# Editing a minibinder against tRNA 5-hydroxyuridine methyltransferase

The target is tRNA 5-hydroxyuridine methyltransferase from Bacilli.

Target sequence: MEQDAYLQSLLPSSTGPFAHMEAYAEEKNIPIMEPAGIHFLMQLIRMHRPERILEIGTAIGYSALRMLEASPESKVVSIERDENRYRDAQHFINKQGAEDRVHLLFGDALELKEEVRKEGSFDFLFIDAAKGKYEEFFHLYEPLLSEGAVIVSDNVLFKGYVADDSHADKRMAKIARKIRNFNNWLVQNPDYHTTIVPIGDGVAITIKK

Starting binder: DDDDEDSDDEDDLDRAIMAFIRYYDRAKRRAGGGSSPAELEKMLDEFIAWLAKEFGLPPEEVAEIRRDLERAFSQ

Folding the sequences together gives this model.
Amino acid sequence: MEQDAYLQSLLPSSTGPFAHMEAYAEEKNIPIMEPAGIHFLMQLIRMHRPERILEIGTAIGYSALRMLEASPESKVVSIERDENRYRDAQHFINKQGAEDRVHLLFGDALELKEEVRKEGSFDFLFIDAAKGKYEEFFHLYEPLLSEGAVIVSDNVLFKGYVADDSHADKRMAKIARKIRNFNNWLVQNPDYHTTIVPIGDGVAITIKK
Amino acid sequence: DDDDEDSDDEDDLDRAIMAFIRYYDRAKRRAGGGSSPAELEKMLDEFIAWLAKEFGLPPEEVAEIRRDLERAFSQ
């Protein structure tokens, strides 16, 4: 058994509402974290025990609800710009009775800074899958982070294409290049300590110096 | 080379493609018996049809994305 297959065999099976959300996301091709990635994120949450989490990219609310499973006393502010995903997220959050602990904001994260500022400061920032906008999200929202805040960026390795796109055609290579540019910027930034780990689709963990 | 389109639709398209690649690879893998070639082809057909409608893509772009995915999966 390959090491990755062995490690995946050790992950707990999802049950109840999380199994339903995972099946729904697969059926609708909605991007949610890989099983290894989400359980790693949950462990970071258990270790850090954040009071207030900012999430950029709610999708259907899966990672928000998983983070609340890991830290039931936390609160989440989550931003989603796709109306269908936003409605899905409201549905699943309400179904789990978590509407008092997840504040959904509908809109473009680049335009919502003042709305987010009204919620206070954050000691955990979770940024969904890499694109050319991750650096802008970082600049925009890092000032709302409290001292000691942890920043997690998901999907920074894109199935290994970021490291080696020799087998990628032009669209895959374009996606990989955007992520590689972000990774280089983040790791070389003198204001941060960043470690990238090959778990799930790749996770970057960043702390301000 | 730095053709970074910043439209929300391009970001959503890229994320949909990345998610599909992950789900396709998962269906192909062992544990519990991987999907047959016919089932994988059906998955691709359905994704491409959905993608074309969801993003309003012209047929030429749809065909290009399909070819890109087929090459990615054949490697």

Every structure and binding outcome here comes from computed models of the complex, not from measurement.

## Arg22Leu and Glu61Asp

In binder helix 1, Arg22 forms salt bridges with target Glu34 and Asp201 and hydrogen-bonds to the Ile32 backbone. Glu61, in helix 3, pairs with target Arg171. The variant comes out behind the starting design in the prediction. Leu22 rests against target Asn155 and Phe158, Asp61 has no steady partner, and the binder shifts. Either edit could be responsible, since both give up charge pairing.

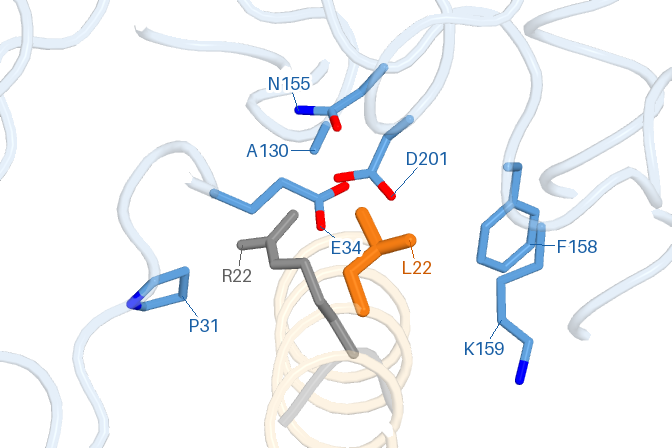
Arg22Leu near target Glu34, Asn155, Phe158 and Asp201, with the old side chain gray, the new one orange and target residues blue. Throughout, dashed lines are the polar contacts of just the one model drawn; only those that persist from model to model count as bonds in the text.

## Asp3Thr

Asp3, in the binder's N-terminal loop, makes no lasting target contact. With threonine, predicted binding is about the same. Thr3 is equally unengaged, which probably explains the tolerance, although binder Asp25 loses its salt bridge to target Lys159.

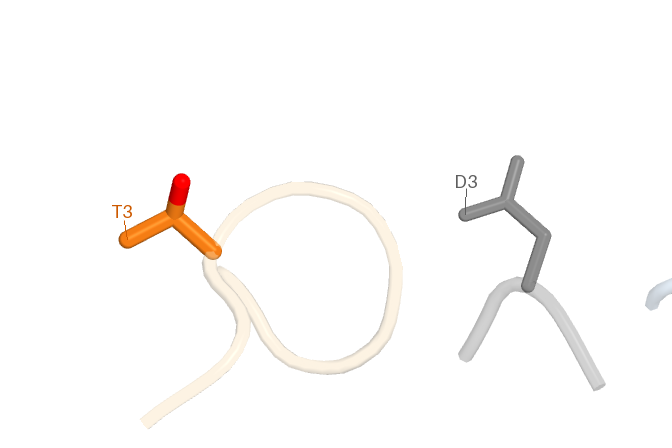
Asp3Thr, with the old binder overlaid on the new pose and no target residue close enough to draw.

## Arg22Pro and Tyr23Arg

Binder Arg22 pairs with target Glu34 and Asp201, while its neighbor Tyr23 lies against target Ala25, Glu26 and Asn29 and hydrogen-bonds to the Ile30 backbone. Replacing both leaves the prediction roughly level. Pro22 touches target Glu34, and Arg23 touches target Glu26. Proline usually strains a helix, so opposing effects may be cancelling.

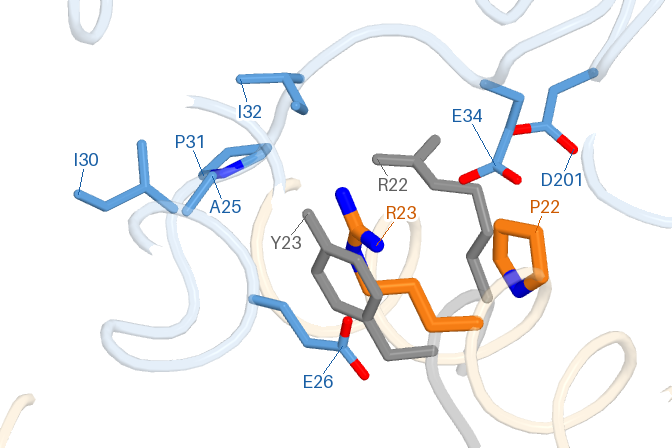
Arg22Pro and Tyr23Arg near target Glu26, Ile32, Glu34 and Asp201.

## Glu10Asp

Glu10, in binder helix 1, forms a salt bridge with target Arg171. The predicted effect of shortening it is neutral. Asp10 only grazes that arginine, suggesting that the bridge is dispensable.

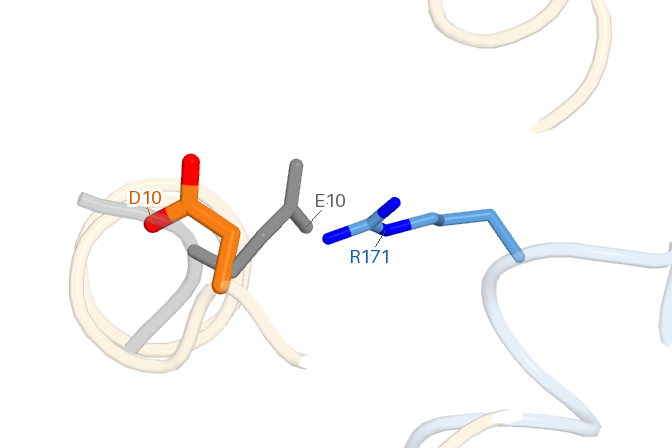
Glu10Asp beside target Arg171.

## Asp68Lys

Asp68, in binder helix 3, sits against the like-charged target Asp169. Predicted binding is far weaker with lysine, and the binder cannot be placed reliably. The reversal may trade repulsion from Asp169 for a worse conflict with nearby target Arg171.

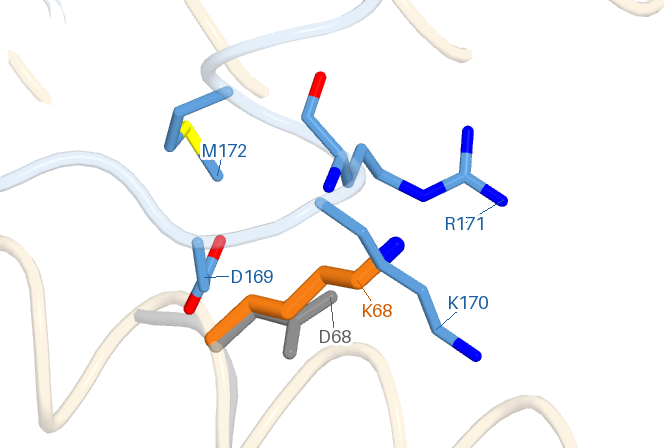
Asp68Lys laid onto the earlier pose, near target Asp169, Lys170 and Arg171.

## Asp8Asn and Phe47Glu

Binder Asp8, in helix 1, pairs with target Arg81 and Lys133, and Phe47, in helix 2, leans on target Asn29. This variant falls far behind in the prediction. Neither new residue holds a target contact. Lost salt bridges, the exchange of an aromatic ring for a charge, or both could account for the drop.

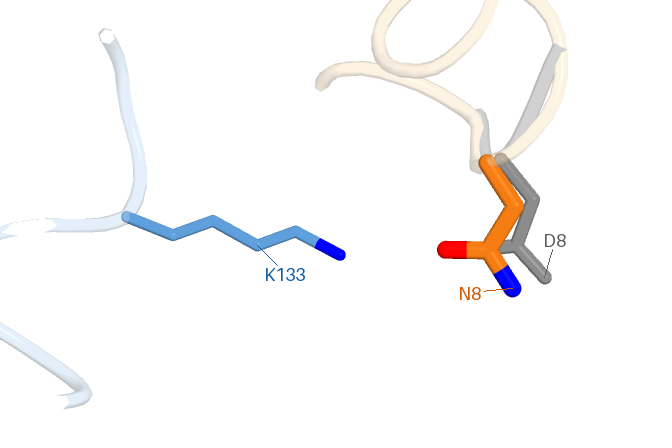
Asp8Asn near target Lys133, with the old binder overlaid on the new pose.

## Asp4Leu

The binder's loop residue Asp4 rests against target Lys178. Leucine leaves predicted binding essentially unchanged. Leu4 has no steady partner, while binder Asp6 gains a salt bridge to target Lys174, so the acidic loop may have interchangeable ways to attach.

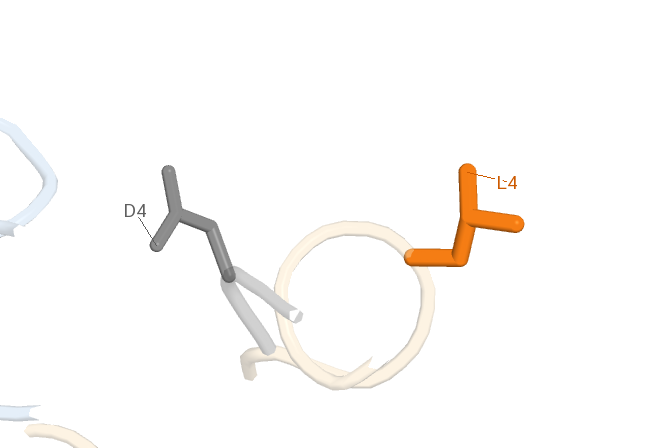
Asp4Leu, with the old binder overlaid on the new pose and no target residue within drawing range.

## Arg22Met

This edit removes binder Arg22's charge, and with it the means to pair with target Glu34 and Asp201. The predicted effect is strongly negative, and no dependable pose emerges. As with leucine, a bulky nonpolar side chain seems ill suited to this acidic patch.

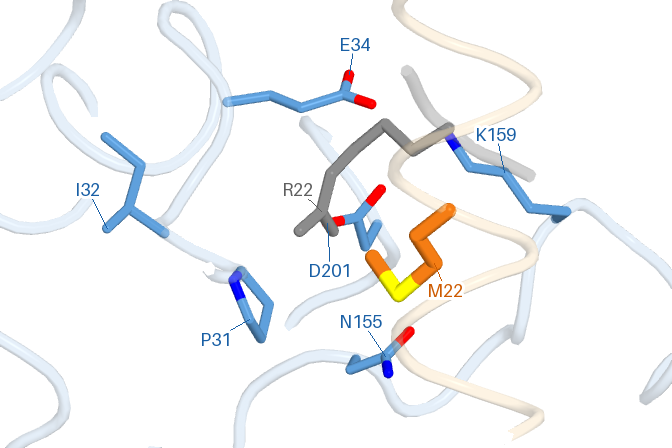
Arg22Met near target Ile32, Glu34 and Asp201.

## Tyr23Arg

Binder Tyr23, which lies along target Ala25, Glu26 and Asn29, now changes alone. The variant comes out ahead in the prediction and becomes the current lead. Arg23 forms a salt bridge with target Glu26 and a hydrogen bond with Asn29, and binder Arg15 gains a bridge to target Asp128. Charge complementarity is the likely benefit, and Pro22 apparently offset it earlier.

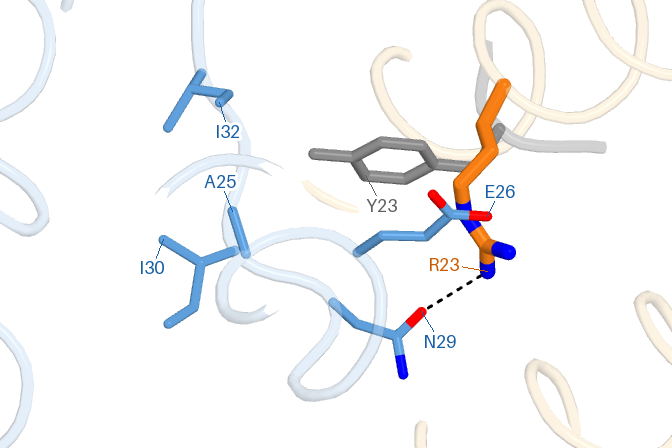
Tyr23Arg near target Ala25, Glu26 and Asn29.

## Asp68Arg

In the current lead, which carries Arg23, binder Asp68 still adjoins target Asp169. Arginine at 68 makes predicted binding much weaker. The pose is again uncertain, as with lysine, which points to positive charge as the problem.

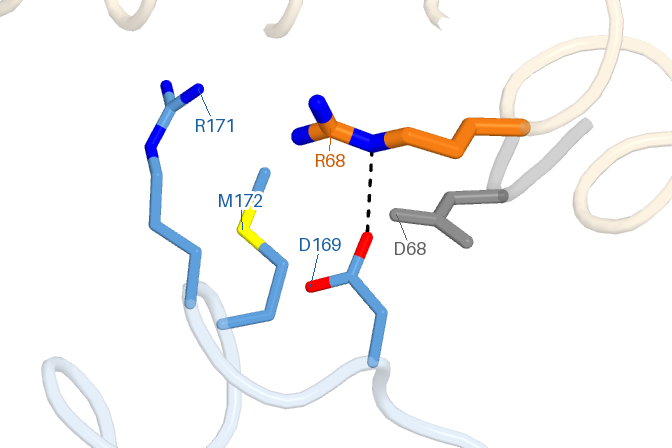
Asp68Arg near target Asp169, Arg171 and Met172.

## Asp3Glu and Phe47Thr

Binder Asp3 and Phe47 now only brush target Lys174 and Asn29, respectively. The predicted effect of editing both is negative. Glu3 keeps its faint contact, Thr47 has none, and binder Arg15 loses its bonds to target Asp128. Given the earlier tolerance at position 3, the missing ring is the likelier cause.

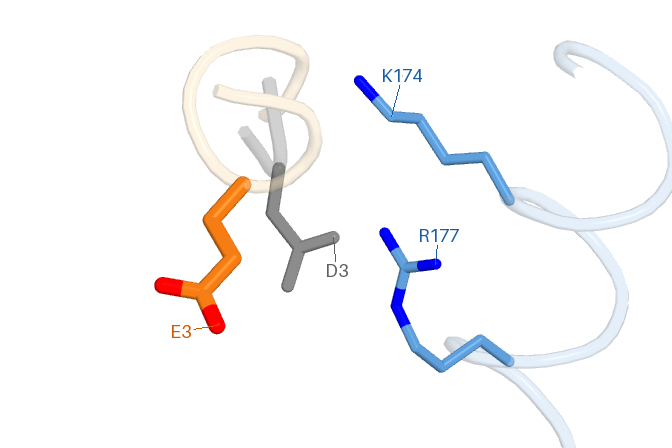
Asp3Glu near target Lys174 and Arg177.

## Asp25Ala and Arg26Met

In binder helix 1, Asp25 pairs with target Lys159, and Arg26 lightly touches target Gln8, Glu34 and Pro35. The prediction puts this variant far behind the current lead. Ala25 loses contact, Met26 meets target Pro35, and binder Arg22 loses its bridge to target Glu34. Lost charge pairing may contribute, though the Asp25 bridge also vanished with Asp3Thr at no evident cost.

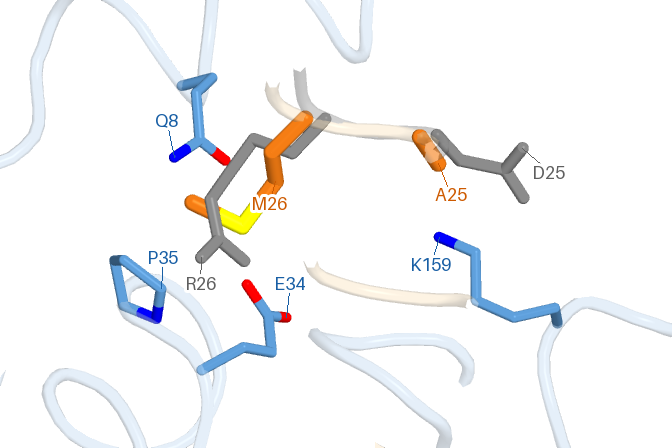
Asp25Ala and Arg26Met near target Gln8, Glu34, Pro35 and Lys159.

## Asp1Tyr

The binder's first residue, Asp1, forms a salt bridge with target Lys170. Predicted binding holds steady with tyrosine. Tyr1 finds no stable partner, so this terminal contact probably contributes little.

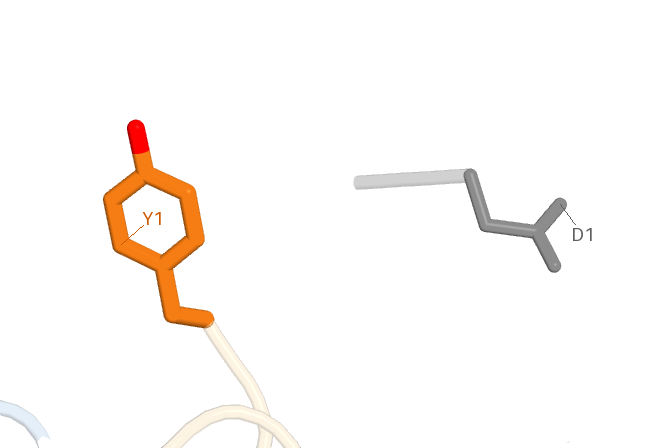
Asp1Tyr, with the old binder overlaid on the new pose and no target residue near enough to show.

## Asp11Glu and Asp68Glu

Binder Asp11, in helix 1, touches target Ala130 and pairs with Lys178, while binder Asp68 adjoins target Asp169. Predicted binding is stronger with both acids lengthened, and both edits join the current lead. Glu11 keeps the same partners, whereas Glu68 adds a salt bridge to target Arg171. That extra reach is a plausible explanation, but neither edit is tested alone.

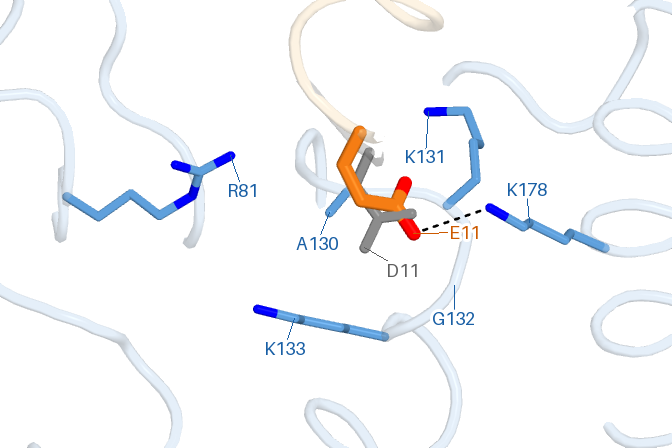
Asp11Glu near target Ala130, Lys133 and Lys178.

## Glu11Leu and Glu68Lys

Binder Glu11 and Glu68 pair with target Lys178 and Arg171, respectively. Replacing them has a large negative predicted effect and leaves the binder without a reliable placement. This fits the earlier positive charges at position 68, although leucine's share is unknown.

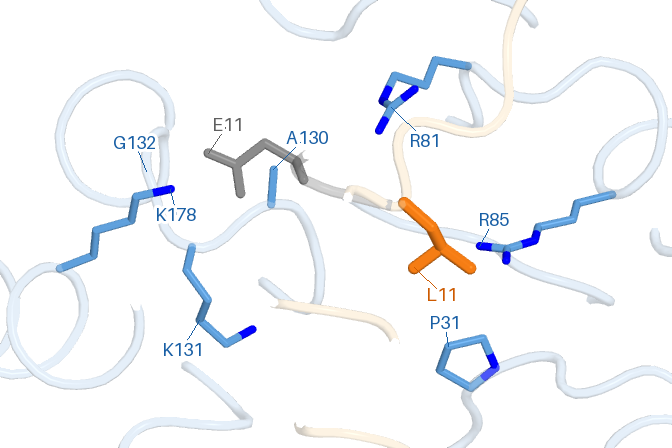
Glu11Leu laid onto the earlier pose, near target Arg81, Ala130 and Lys178.

## Arg26Tyr and Glu68Asp

Binder Arg26 now contacts target Gln8 and Pro35 and pairs with Glu34, while binder Glu68 bridges to target Arg171. The variant comes out behind in the prediction. Tyr26 retains only target Gln8, and Asp68 again faces the like charge of target Asp169. Either lost salt bridge could matter.

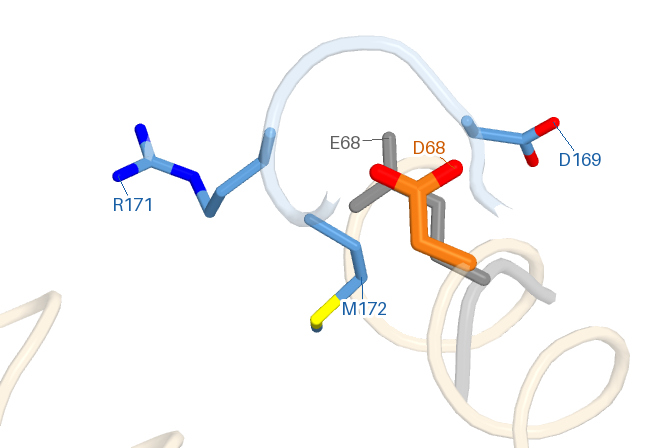
Glu68Asp near target Asp169, Arg171 and Met172.

## Phe47Thr

Binder Phe47 lies against target Asn29 in the current lead. Threonine alone weakens predicted binding. Thr47 scarcely reaches that asparagine, and other contacts are unchanged. The large ring probably supplies packing and may also support the binder's helical bundle.

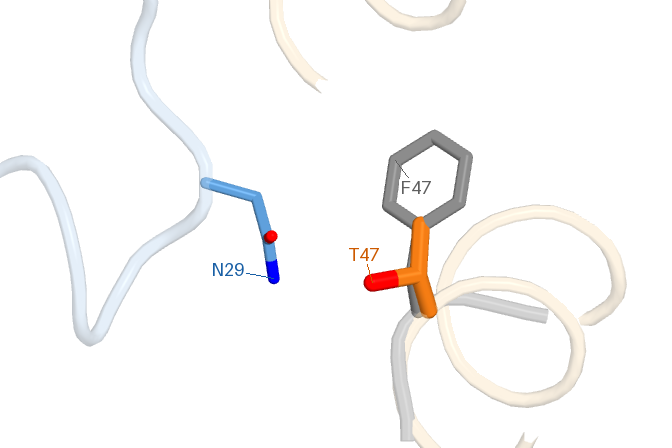
Phe47Thr beside target Asn29.

## Arg22Ala and Arg71His

Binder Arg22 touches target Glu34, pairs with Asp201 and hydrogen-bonds to Asn155. Arg71, in binder helix 3, pairs with target Asp169. The predicted effect is positive, and both edits are kept. Ala22 touches only target Glu34, while His71 lies against target Asp169 and hydrogen-bonds to it. Alanine may fit where larger nonpolar residues do not, and histidine may reduce positive charge near target Arg171. The contacts alone do not explain the gain or assign it to either edit.

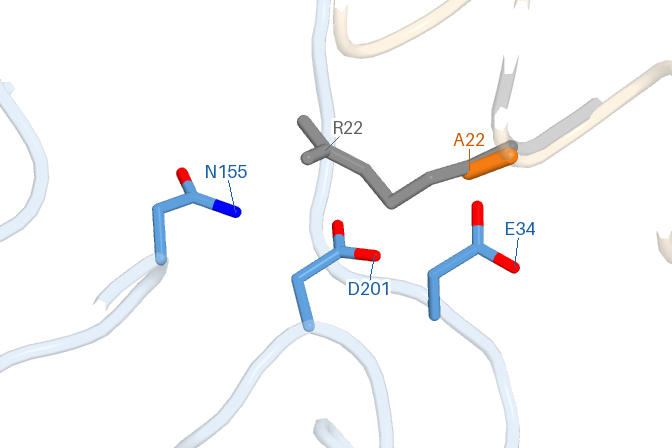
Arg22Ala near target Glu34, Asn155 and Asp201.

## The design with Asp11Glu, Arg22Ala, Tyr23Arg, Asp68Glu and Arg71His

This last variant is the best overall. Its predicted binding is far stronger than that of the starting design, and its interface is modelled with confidence.

Final binder: DDDDEDSDDEEDLDRAIMAFIARYDRAKRRAGGGSSPAELEKMLDEFIAWLAKEFGLPPEEVAEIRRELEHAFSQ

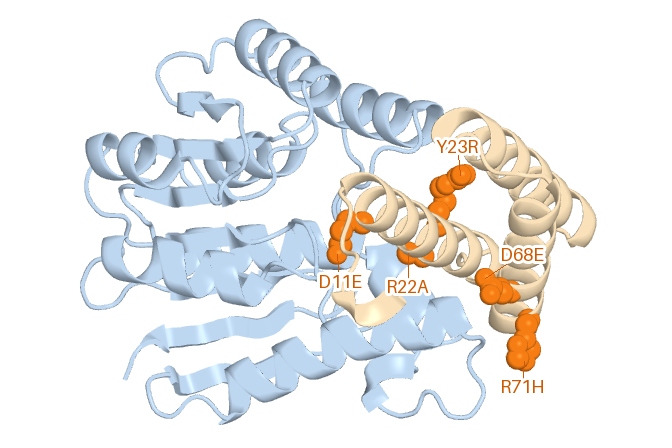
The final complex, with the target pale blue, the binder pale orange and side chains that differ from the start as orange spheres.

## What the predictions favor for this target

Binder helix 1 carries most of the modelled interface. Its nonpolar Ile17, Met18 and Ile21 cover target Phe158, Met172 and Ile175, although no edit tests them. Around them, the favored design has acids at binder positions 8, 11, 14 and 25 facing target lysines and arginines. Arginines at 15, 23 and 26 meet target Asp128, Glu26 and Glu34, with Arg23 having the clearest support.

On the other helices, the predictions favor a large aromatic residue at 47 against target Asn29 and glutamate at 68 reaching target Arg171. Histidine at 71 is favored in combination with alanine at 22. Binder positions 1, 3, 4 and 10 appear tolerant.

The changes to avoid are positive charge at 68, a bulky nonpolar residue at 22 and loss of the ring at 47. Removing charges at 8, 11, 25 or 26 also looks unfavorable, though that evidence comes only from paired edits.